# Designing an antibody Fv against a Hyphomicrobiales toxin

The target is a toxin from Hyphomicrobiales: MASANGRLFWSPDAEEDLISAWLYGASEWSPIVADEHLHLLWRTARRLLDHSELGKARDELAPGVRSLPADPHMIFYRIENANIQIVRVLHQREDIDGIFH

The starting Fv, numbered sequentially along each chain, is: VH: EVQLVESGGGVVQPGRSLRLSCAASGFTISRRQMHWVRQAPGKGLEWVAVILSDGNQKYYADSVKGRFTISRDNSKSTLYLQMNNLRAEDTAVYYCARANIVVREDPPLLGTYLAYWGQGTLVTVSS VL: QSVLTQPPSVSAAPGQKVTISCSGSSSNSRGIVISWYQQLPGTAPKLLIYDNNKRPSGIPDRFSGSKSGTSATLGITGLQTGDEADYYCGTSDLRYMREVFGGGTKLTVL

A model of the two together, with the target as the first chain:
């Protein structure tokens, strides 16, 4: 049932980004740390269901995009009605402009 | 809509090389992880290789490591498998496949599955 | 390392129900998701079930999946002669970035 509360959706690109983020954490530290960071990403994204405008507006990247840090990554999302659409999850050192364009 | 078409199979002698191609359409190949899976005659499925969406991270089955190389050409929307130093046990139908991701939130879990498959191309390694 | 074990064959009459099991090793039980693939004679494998129990578009609901612990089951009801195929379970192992398949199960419709 669609609730009065919005839902969190991950785009296919964001799903691939999660794989990359996990592998980065596992290679730089350990699988345990990578799992902990994955939990941080999930908790950070879920906060947007209650506080959808918590992230910084980033219309220069694409219309309606906002960003929210989850170090060392950034969560990029859009608000669509009551729903949160996660567009990308990118490492802070990536060429964010090149990826969006 | 998504289509994968393998080519480049054939009969080759042991020790020789062969390059397989997989033409992809209906999606952006540079944004998805792509796999090769093979099936020897009368046998089950054997995973061979993966190239991740970044195009740099590549992983191989132990049976082919050091001999096979997965790659892609984004401008041609084509996945490749370079097979060097072929052996009789490499005889198989080779499939390319595109993976999709399973994302679960509580507890967090990532998994993959092979959502789209090509028709396969036969490689026969014989004297 | 993940290992998936399937029976080599199963059979049942048209119209009946059959189940195909897929058992994993205990070393790979954490967070495993199972997929199922159908391979009709002379054709490529096709995704049948993903994420343990979900059907992609175009797969009829007489195909079902379930998972309990390290065991997964594919169920097929209303068997048709066209269901004669090999069925493979599969899982991914993120730590080693590879896919693992069971040995396959040949379904015969008698």
């Amino acid at each position: 049932m669609a609730s009065a509360n919005g839902r969190l959706f991950w785009s296919p690109d964001a799903e691939e980004d999660l794989i990359s983020a996990w592998l980065y954490g596992a290679s730089e530290w350990s699988p345990i740390v990578a799992d902990e960071h994955l939990h941080l990403l999930w908790r950070t994204a879920r906060r947007l269901l209650d506080h959808s405008e918590l992230g910084k507006a980033r219309d220069e990247l694409a219309p309606g995009v906002r960003s929210l840090p989850a170090d060392p990554h950034m969560i990029f999302y859009r608000i669509e009605n009551a729903n949160i659409q996660i567009v990308r999850v990118l490492h802070q050192r990536e060429d964010i402009d090149g990826i969006f364009h | 809509e998504v289509q994968l078409v393998e080519s480049g199979g054939g009969v080759v002698q042991p020790g020789r090389s062969l390059r397989l191609s997989c033409a992809a359409s209906g999606f952006t190949i540079s944004r998805r992880q792509m796999h090769w899976v093979r099936q020897a005659p009368g046998k089950g499925l054997e995973w061979v290789a993966v190239i991740l969406s970044d195009g740099n991270q590549k992983y191989y089955a132990d049976s082919v490591k050091g001999r096979f190389t997965i790659s892609r050409d984004n401008s041609k929307s084509t996945l490749y498998l370079q097979m060097n130093n072929l052996r009789a046990e490499d005889t198989a139908v080779y499939y390319c496949a595109r993976a999709n991701i399973v994302v679960r939130e509580d507890p967090p879990l990532l998994g993959t599955y092979l959502a789209y498959w090509g028709q396969g191309t036969l490689v026969t390694v014989s004297s | 390392q993940s290992v998936l074990t399937q029976p080599p064959s199963v059979s049942a009459a048209p119209g009946q129900k059959v189940t195909i099991s897929c058992s994993g090793s205990s070393s790979n039980s954490r967070g495993i998701v199972i997929s199922w693939y159908q391979q009709l004679p002379g054709t490529a494998p096709k995704l049948l079930i993903y994420d343990n129990n979900k059907r992609p578009s175009g797969i009829p609901d007489r195909f079902s999946g379930s998972k309990s612990g390290t065991s997964a089951t594919l169920g097929i009801t209303g068997l048709q002669t066209g269901d004669e195929a090999d069925y493979y379970c599969g899982t991914s192992d993120l730590r080693y970035m590879r896919e693992v398949f069971g040995g396959g199960t040949k379904l015969t419709v008698l």

All structures and binding outcomes here are computer predictions, not measurements.

## CDR-H2 and the tip of CDR-H3

Round 1 makes H:S53T + H:Q57L (H: and L: mark the heavy and light chains, and target residues have no prefix). H:S53 only grazes E16 and S20, and H:Q57 grazes L23. The result is probably a better binder, and both changes are carried forward. H:T53 packs against E16, while H:L57 still hardly reaches L23. Threonine's extra methyl may fill a small gap, but neither change is tested alone.

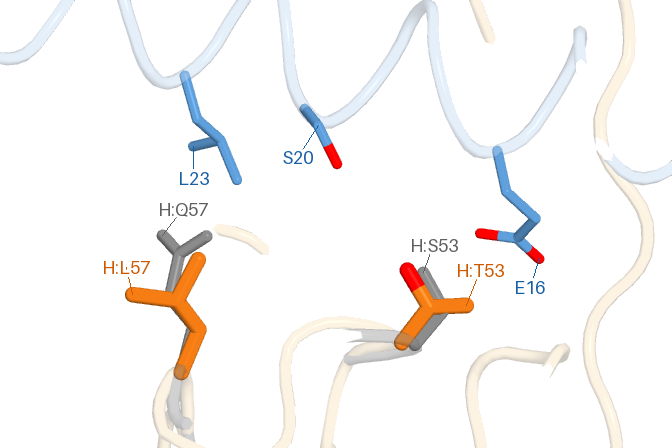
H:S53T + H:Q57L near E16, S20 and L23, with old side chains in gray, new ones in orange and target residues in blue. In every panel, a dashed line is a polar contact in that particular model; the description keeps to bonds found in a majority of the models.

Round 2 tries H:T53L + H:E105R. H:T53 rests on E16, and H:E105 hydrogen-bonds to W10. The predicted verdict is a large loss, so the pair is dropped. The variant cannot be placed reliably on the target, leaving its contacts unknown. Arginine might be repelled by the nearby R46, or leucine might crowd E16.

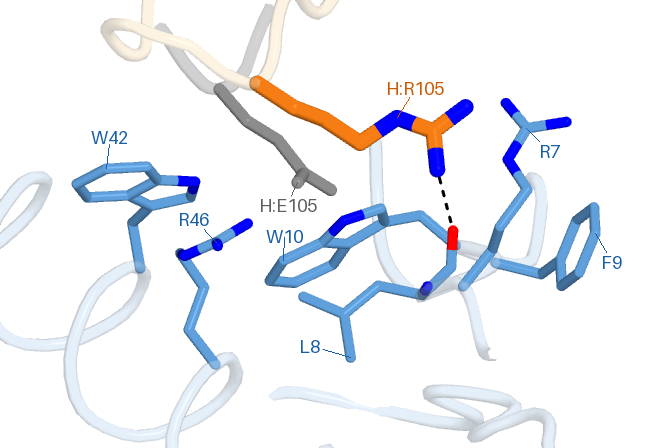
H:E105R with target residues R7, L8, F9, W10, W42 and R46.

## CDR-L3 and W22

Round 3 combines H:R104G + L:R95Y, replacing arginines that lightly touch W42 and W22, respectively. The pair is predicted neither to help nor to hurt binding, and is not kept. H:G104 still brushes W42, and L:Y95 lies against W22 and P31. H:D106 gains packing on W42 while H:V103 loses it on E15, so gains and losses may cancel.

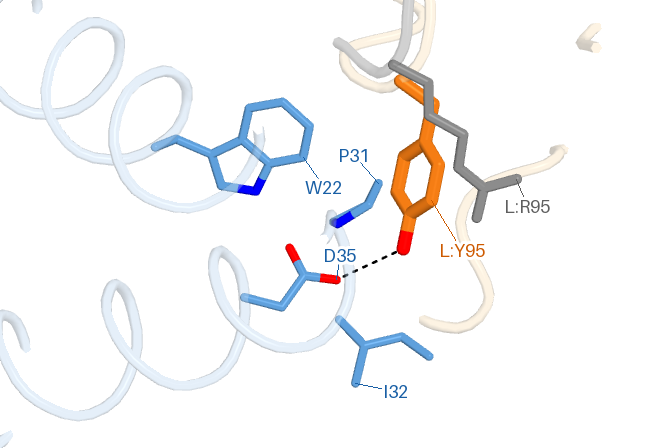
L:R95Y with target residues W22, P31, I32 and D35.

Round 4 makes L:L94Y, at a leucine that packs against W22. Its modelled influence on binding is neutral, and leucine stays. Tyrosine preserves the packing and adds a hydrogen bond to D35. Such a bond may only repay the cost of taking both polar groups away from water.

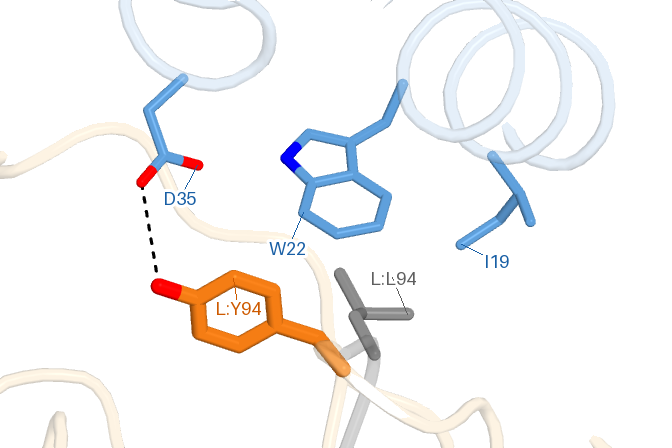
L:L94Y beside target residues I19, W22 and D35.

## CDR-H1 and CDR-H3 along the target's helices

Round 5 tests H:R31K + H:P108S. H:R31 forms a salt bridge with D13, and H:P108 sits against H39 and W42. This is probably a worse binder, and it is set aside. H:K31 merely grazes E16, and H:S108 makes no lasting contact. Also lost are the H:R32 bridge to D13, the backbone hydrogen bond between H:Q33 and E16, and H:V103 packing on E15. Keeping the positive charge does not preserve the bridges here, although either change could be responsible.

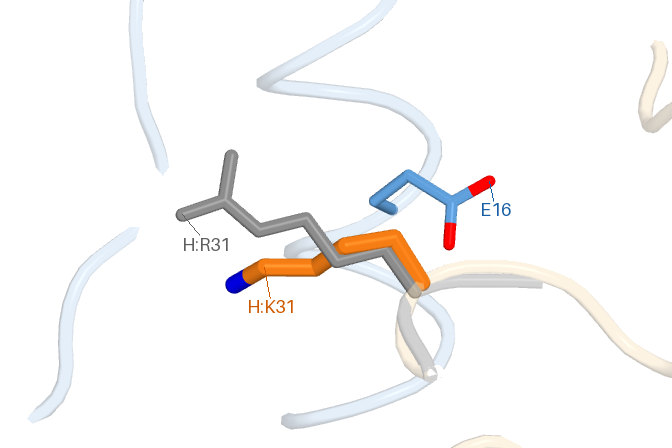
H:R31K near target E16, with the old binder laid onto the new pose.

Round 6 makes H:L110M + H:T112L. H:L110 nestles against L18, I19 and L38, while H:T112 just reaches I19. The computed verdict is a large loss, and both are discarded. No dependable pose emerges, so contacts cannot explain it. Possibly the longer methionine or the bulkier leucine disturbs the loop's fit to this hydrophobic patch.

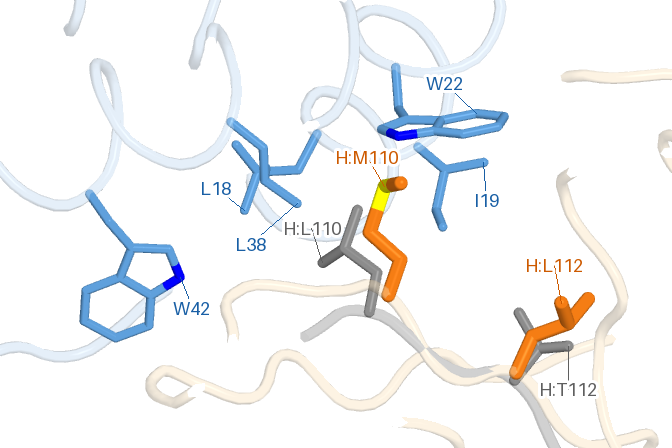
H:L110M + H:T112L with target residues L18, I19, W22, L38 and W42.

Round 7 tries H:Q33T, at a glutamine that hydrogen-bonds to E16, partly through backbone. The change is predicted to help binding and joins the best design so far. Threonine keeps both kinds of hydrogen bond, and H:L52 now packs against L23. A shorter, less flexible side chain may provide the same polar contacts at a lower cost in entropy.

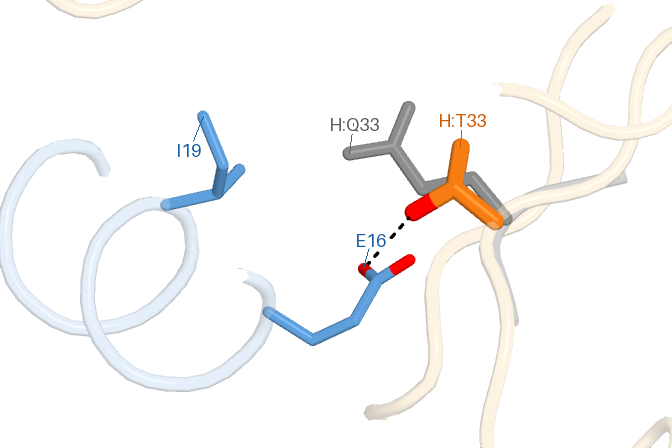
H:Q33T beside target residues E16 and I19.

## The helix face from E15 to L23

Round 8 pairs H:Y59F + H:T112N, whose original residues skim L23 and I19, respectively. The pair is expected to disfavor binding and is dropped. Neither new residue holds a target contact, and the light chain's contacts rearrange. L:R95 and L:Y96 take over W22 from L:L94, L:R95 replaces L:R30 in a salt bridge to D35, and L:M97 leaves I19. These peripheral positions may therefore influence how the light chain sits.

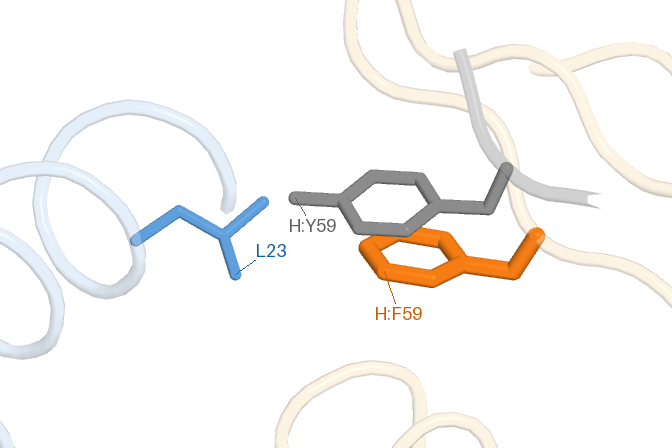
H:Y59F near target L23.

Round 9 makes H:I101P, where isoleucine lies across E15, E16 and I19. The variant is probably a worse binder, so isoleucine stays. Proline packs against E15 and I19 only, and the backbone hydrogen bond between H:T33 and E16 disappears, although H:L110 gains W22. Proline has less reach and restricts the backbone, either of which could impair the fit.

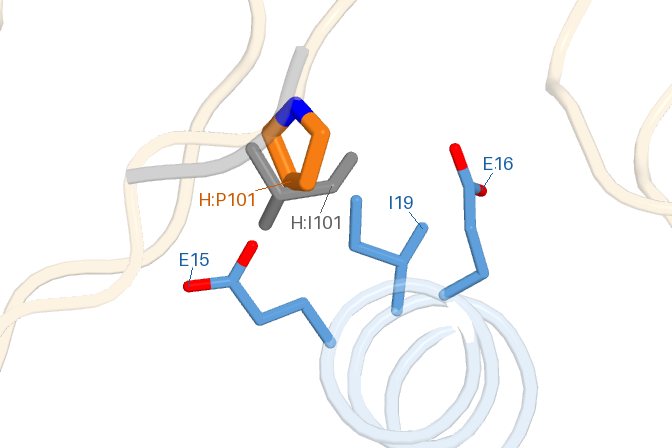
H:I101P with target residues E15, E16 and I19.

Round 10 tests H:Y59M + H:G111A. H:Y59 skims L23, and H:G111 has no persistent target contact. The predicted verdict is a gain, and both changes are carried forward. Neither new residue steadily touches the target, and the only added contact is L:R95 against P31, so the contacts explain little. Alanine might steady CDR-H3 by limiting backbone freedom, but its effect cannot be separated from methionine's.

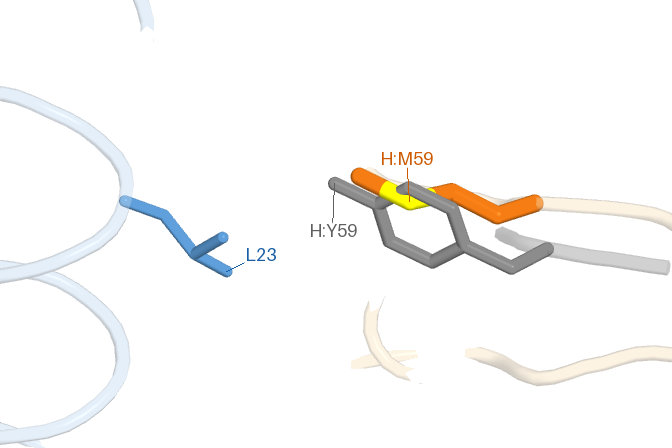
H:Y59M near target L23.

Round 11 combines H:T53S + H:I101P. Both original residues pack against E16, and H:I101 also covers E15 and I19. The pair is computed to hurt binding greatly and is not kept. H:S53 only grazes E16 and S20, and H:P101 loses E16. H:L57 gains L23, but H:R32 leaves P12 and H:P108 leaves L38, suggesting a disturbance that spreads across the interface.

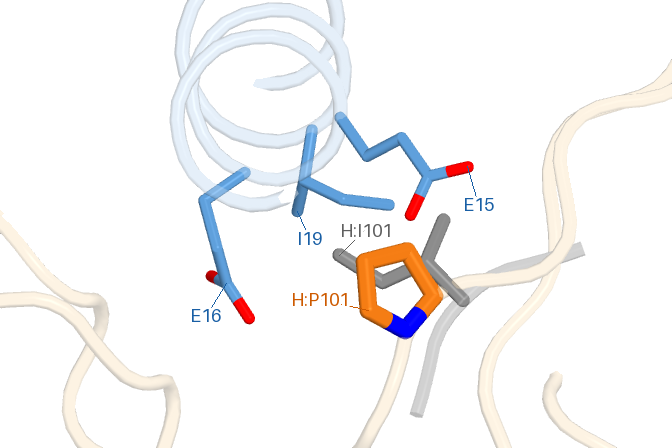
H:I101P beside target residues E15, E16 and I19.

Round 12 applies H:I101P alone, now in the presence of H:M59 and H:A111. The isoleucine again contacts E15, E16 and I19. The change is predicted to strongly disfavor binding and is rejected. Proline retains all three partners, yet H:R104 loses its backbone hydrogen bond to W42 and H:P108 loses L38. This points to an altered loop shape more than to lost local packing.

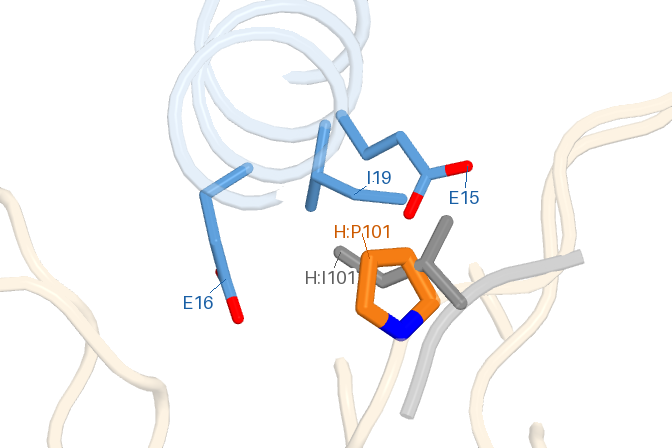
H:I101P and the target's E15, E16 and I19.

## CDR-H3 around W42, and the neighboring loops

Round 13 makes H:E105L + H:L110V. In the best design so far, H:E105 packs against W42 and R46 and forms a salt bridge with R46, while H:L110 covers L18, I19, W22 and L38. This is probably a worse binder, and it is dropped. The pose changes, with H:L105 against W10 and L18 and H:V110 reaching only W22. Removing the charge and shortening the hydrophobic anchor could each contribute.

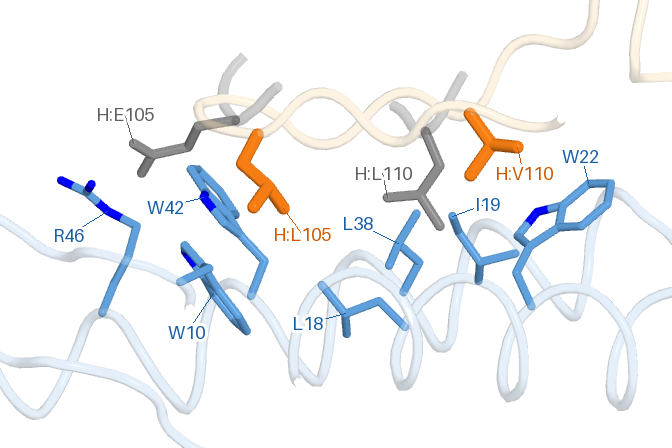
H:E105L + H:L110V with target residues W10, L18, I19, W22, L38, W42 and R46.

Round 14 tries H:T53S + L:R95E, at residues resting on E16 and P31, respectively. The modelled verdict is neutral, and neither is adopted. H:S53 keeps the E16 packing, and L:E95 lies against W22 and P31. Since designs with arginine, tyrosine or glutamate at L:95 fare similarly, charge there seems to matter little.

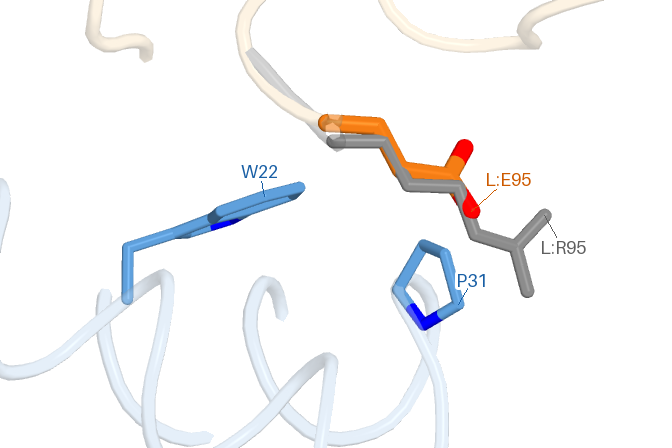
L:R95E beside target residues W22 and P31.

Round 15 pairs H:I101P + H:E105D. The isoleucine spans E15, E16 and I19, and the glutamate engages W42 and R46. The pair is predicted to hurt binding severely and is discarded. Proline keeps its local partners, but H:D105 packs against L8 with no bridge to R46. H:T53 gains a hydrogen bond to S20, while H:R32 loses P12 and H:P108 loses L38. Proline alone already gives a large predicted loss, so aspartate's share is unclear.

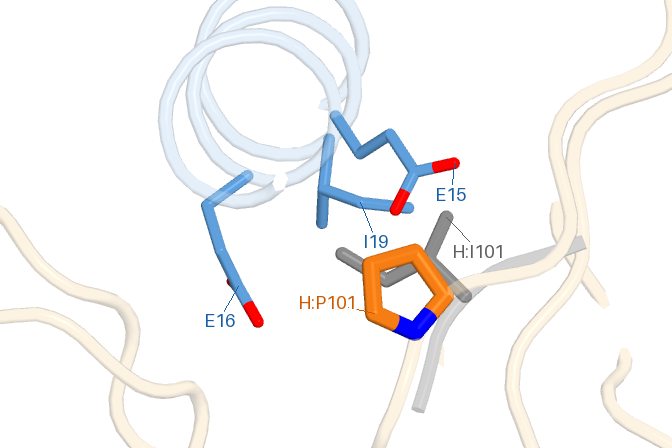
H:I101P near target residues E15, E16 and I19.

Round 16 tests H:T53S + H:E105D, where threonine touches E16 and glutamate touches W42 and R46. The pair is expected to strongly disfavor binding and is not kept. H:S53 retains E16, and H:D105 retains W42 but not R46. The H:R104 backbone bond to W42 and H:P108 packing on L38 also vanish. Because serine is tolerated in round 14, aspartate is the likelier cause: it has the same charge as glutamate but is one methylene shorter.

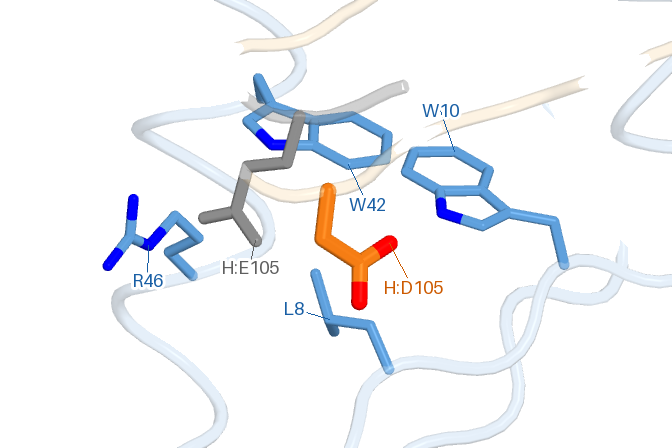
H:E105D with target residues L8, W10, W42 and R46.

Round 17 makes H:P108K, at a proline seated against L38, H39 and W42. The result is probably a worse binder, so proline stays. Lysine finds no stable contact, H:V103 loses E15 and W42, and H:R104 loses its backbone bond to W42. This proline likely supplies both a compact packing surface and a bend that positions its neighbors.

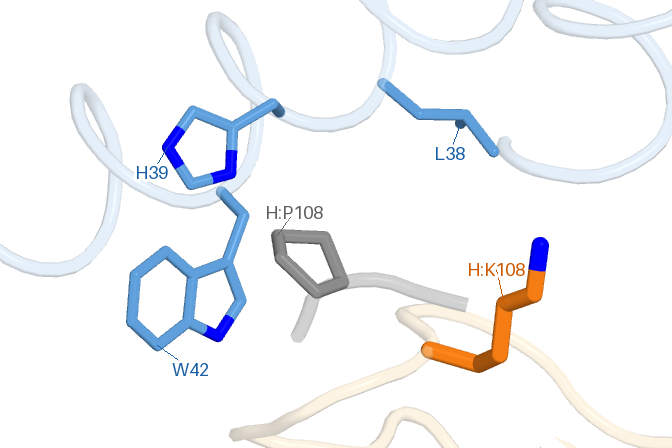
H:P108K with target residues L38, H39 and W42.

## The contacts at D13 and L23

Round 18 combines H:R31N + H:L52Y. H:R31 forms a salt bridge with D13 but lies near the like-charged R88, and H:L52 packs against L23. The predicted verdict is a loss, and the pair is dropped. H:N31 only brushes D13 and E16, while H:Y52 covers I19 and L23. H:T53 gains a hydrogen bond to S20, H:L57 gains L23, and L:M97 gains W22. The lost bridge may outweigh these additions, though neither change is isolated.

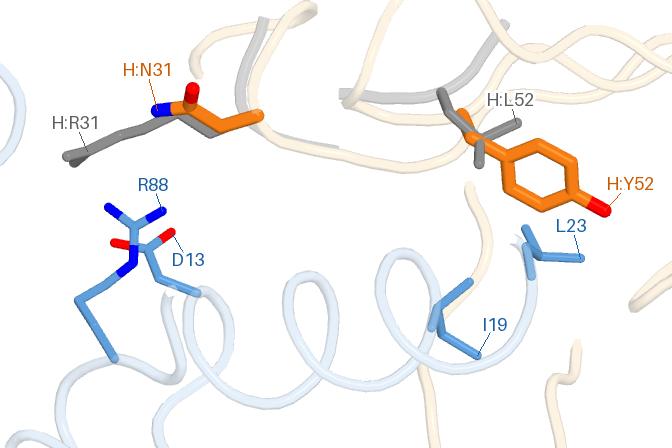
H:R31N + H:L52Y with target residues D13, I19, L23 and R88.

## The whole interface

The best design overall comes from round 10 and carries H:Q33T + H:S53T + H:Q57L + H:Y59M + H:G111A. It is predicted to bind far better than the starting Fv, and its interface is modelled with confidence.

Its sequence is: VH: EVQLVESGGGVVQPGRSLRLSCAASGFTISRRTMHWVRQAPGKGLEWVAVILTDGNLKMYADSVKGRFTISRDNSKSTLYLQMNNLRAEDTAVYYCARANIVVREDPPLLATYLAYWGQGTLVTVSS VL: QSVLTQPPSVSAAPGQKVTISCSGSSSNSRGIVISWYQQLPGTAPKLLIYDNNKRPSGIPDRFSGSKSGTSATLGITGLQTGDEADYYCGTSDLRYMREVFGGGTKLTVL

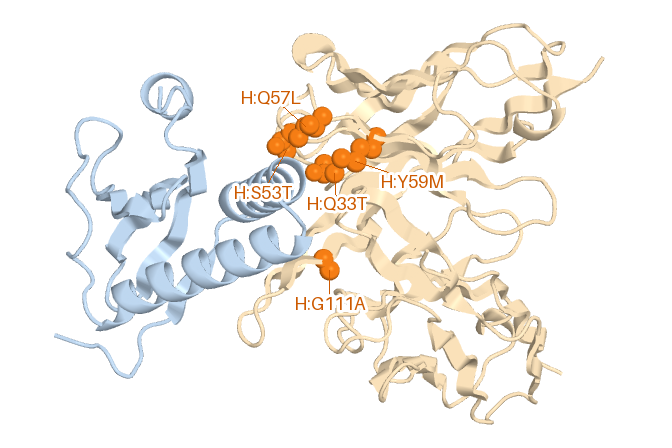
The final complex, with the target in pale blue, the binder in pale orange and side chains that differ from the start as orange spheres.

The predictions favor a binder whose CDR-H3 carries the hydrophobic core of the interface. Branched aliphatic side chains suit it: H:I101 across E15, E16 and I19, H:V103 against W10, E15, L18 and W42, and H:L110 against L18, I19, W22 and L38. They also favor proline at H:108, against L38, H39 and W42, and glutamate at H:105, long enough to reach R46.

Around that core, they favor arginines at H:31 and H:32 for D13, threonine at H:33 and a small hydroxyl side chain at H:53 for E16, and hydrophobic residues at H:52, L:94 and L:97 over I19, W22 and L23. Methionine at H:59 and alanine at H:111 are favored as a pair, apparently indirectly. L:94 and L:95 tolerate the substitutions tried, without predicted gain.

The clearest things to avoid are proline at H:101 and lysine at H:108. Paired changes also argue against shortening H:E105 or altering its charge, replacing H:L110 or H:T112, and giving up the salt bridges to D13.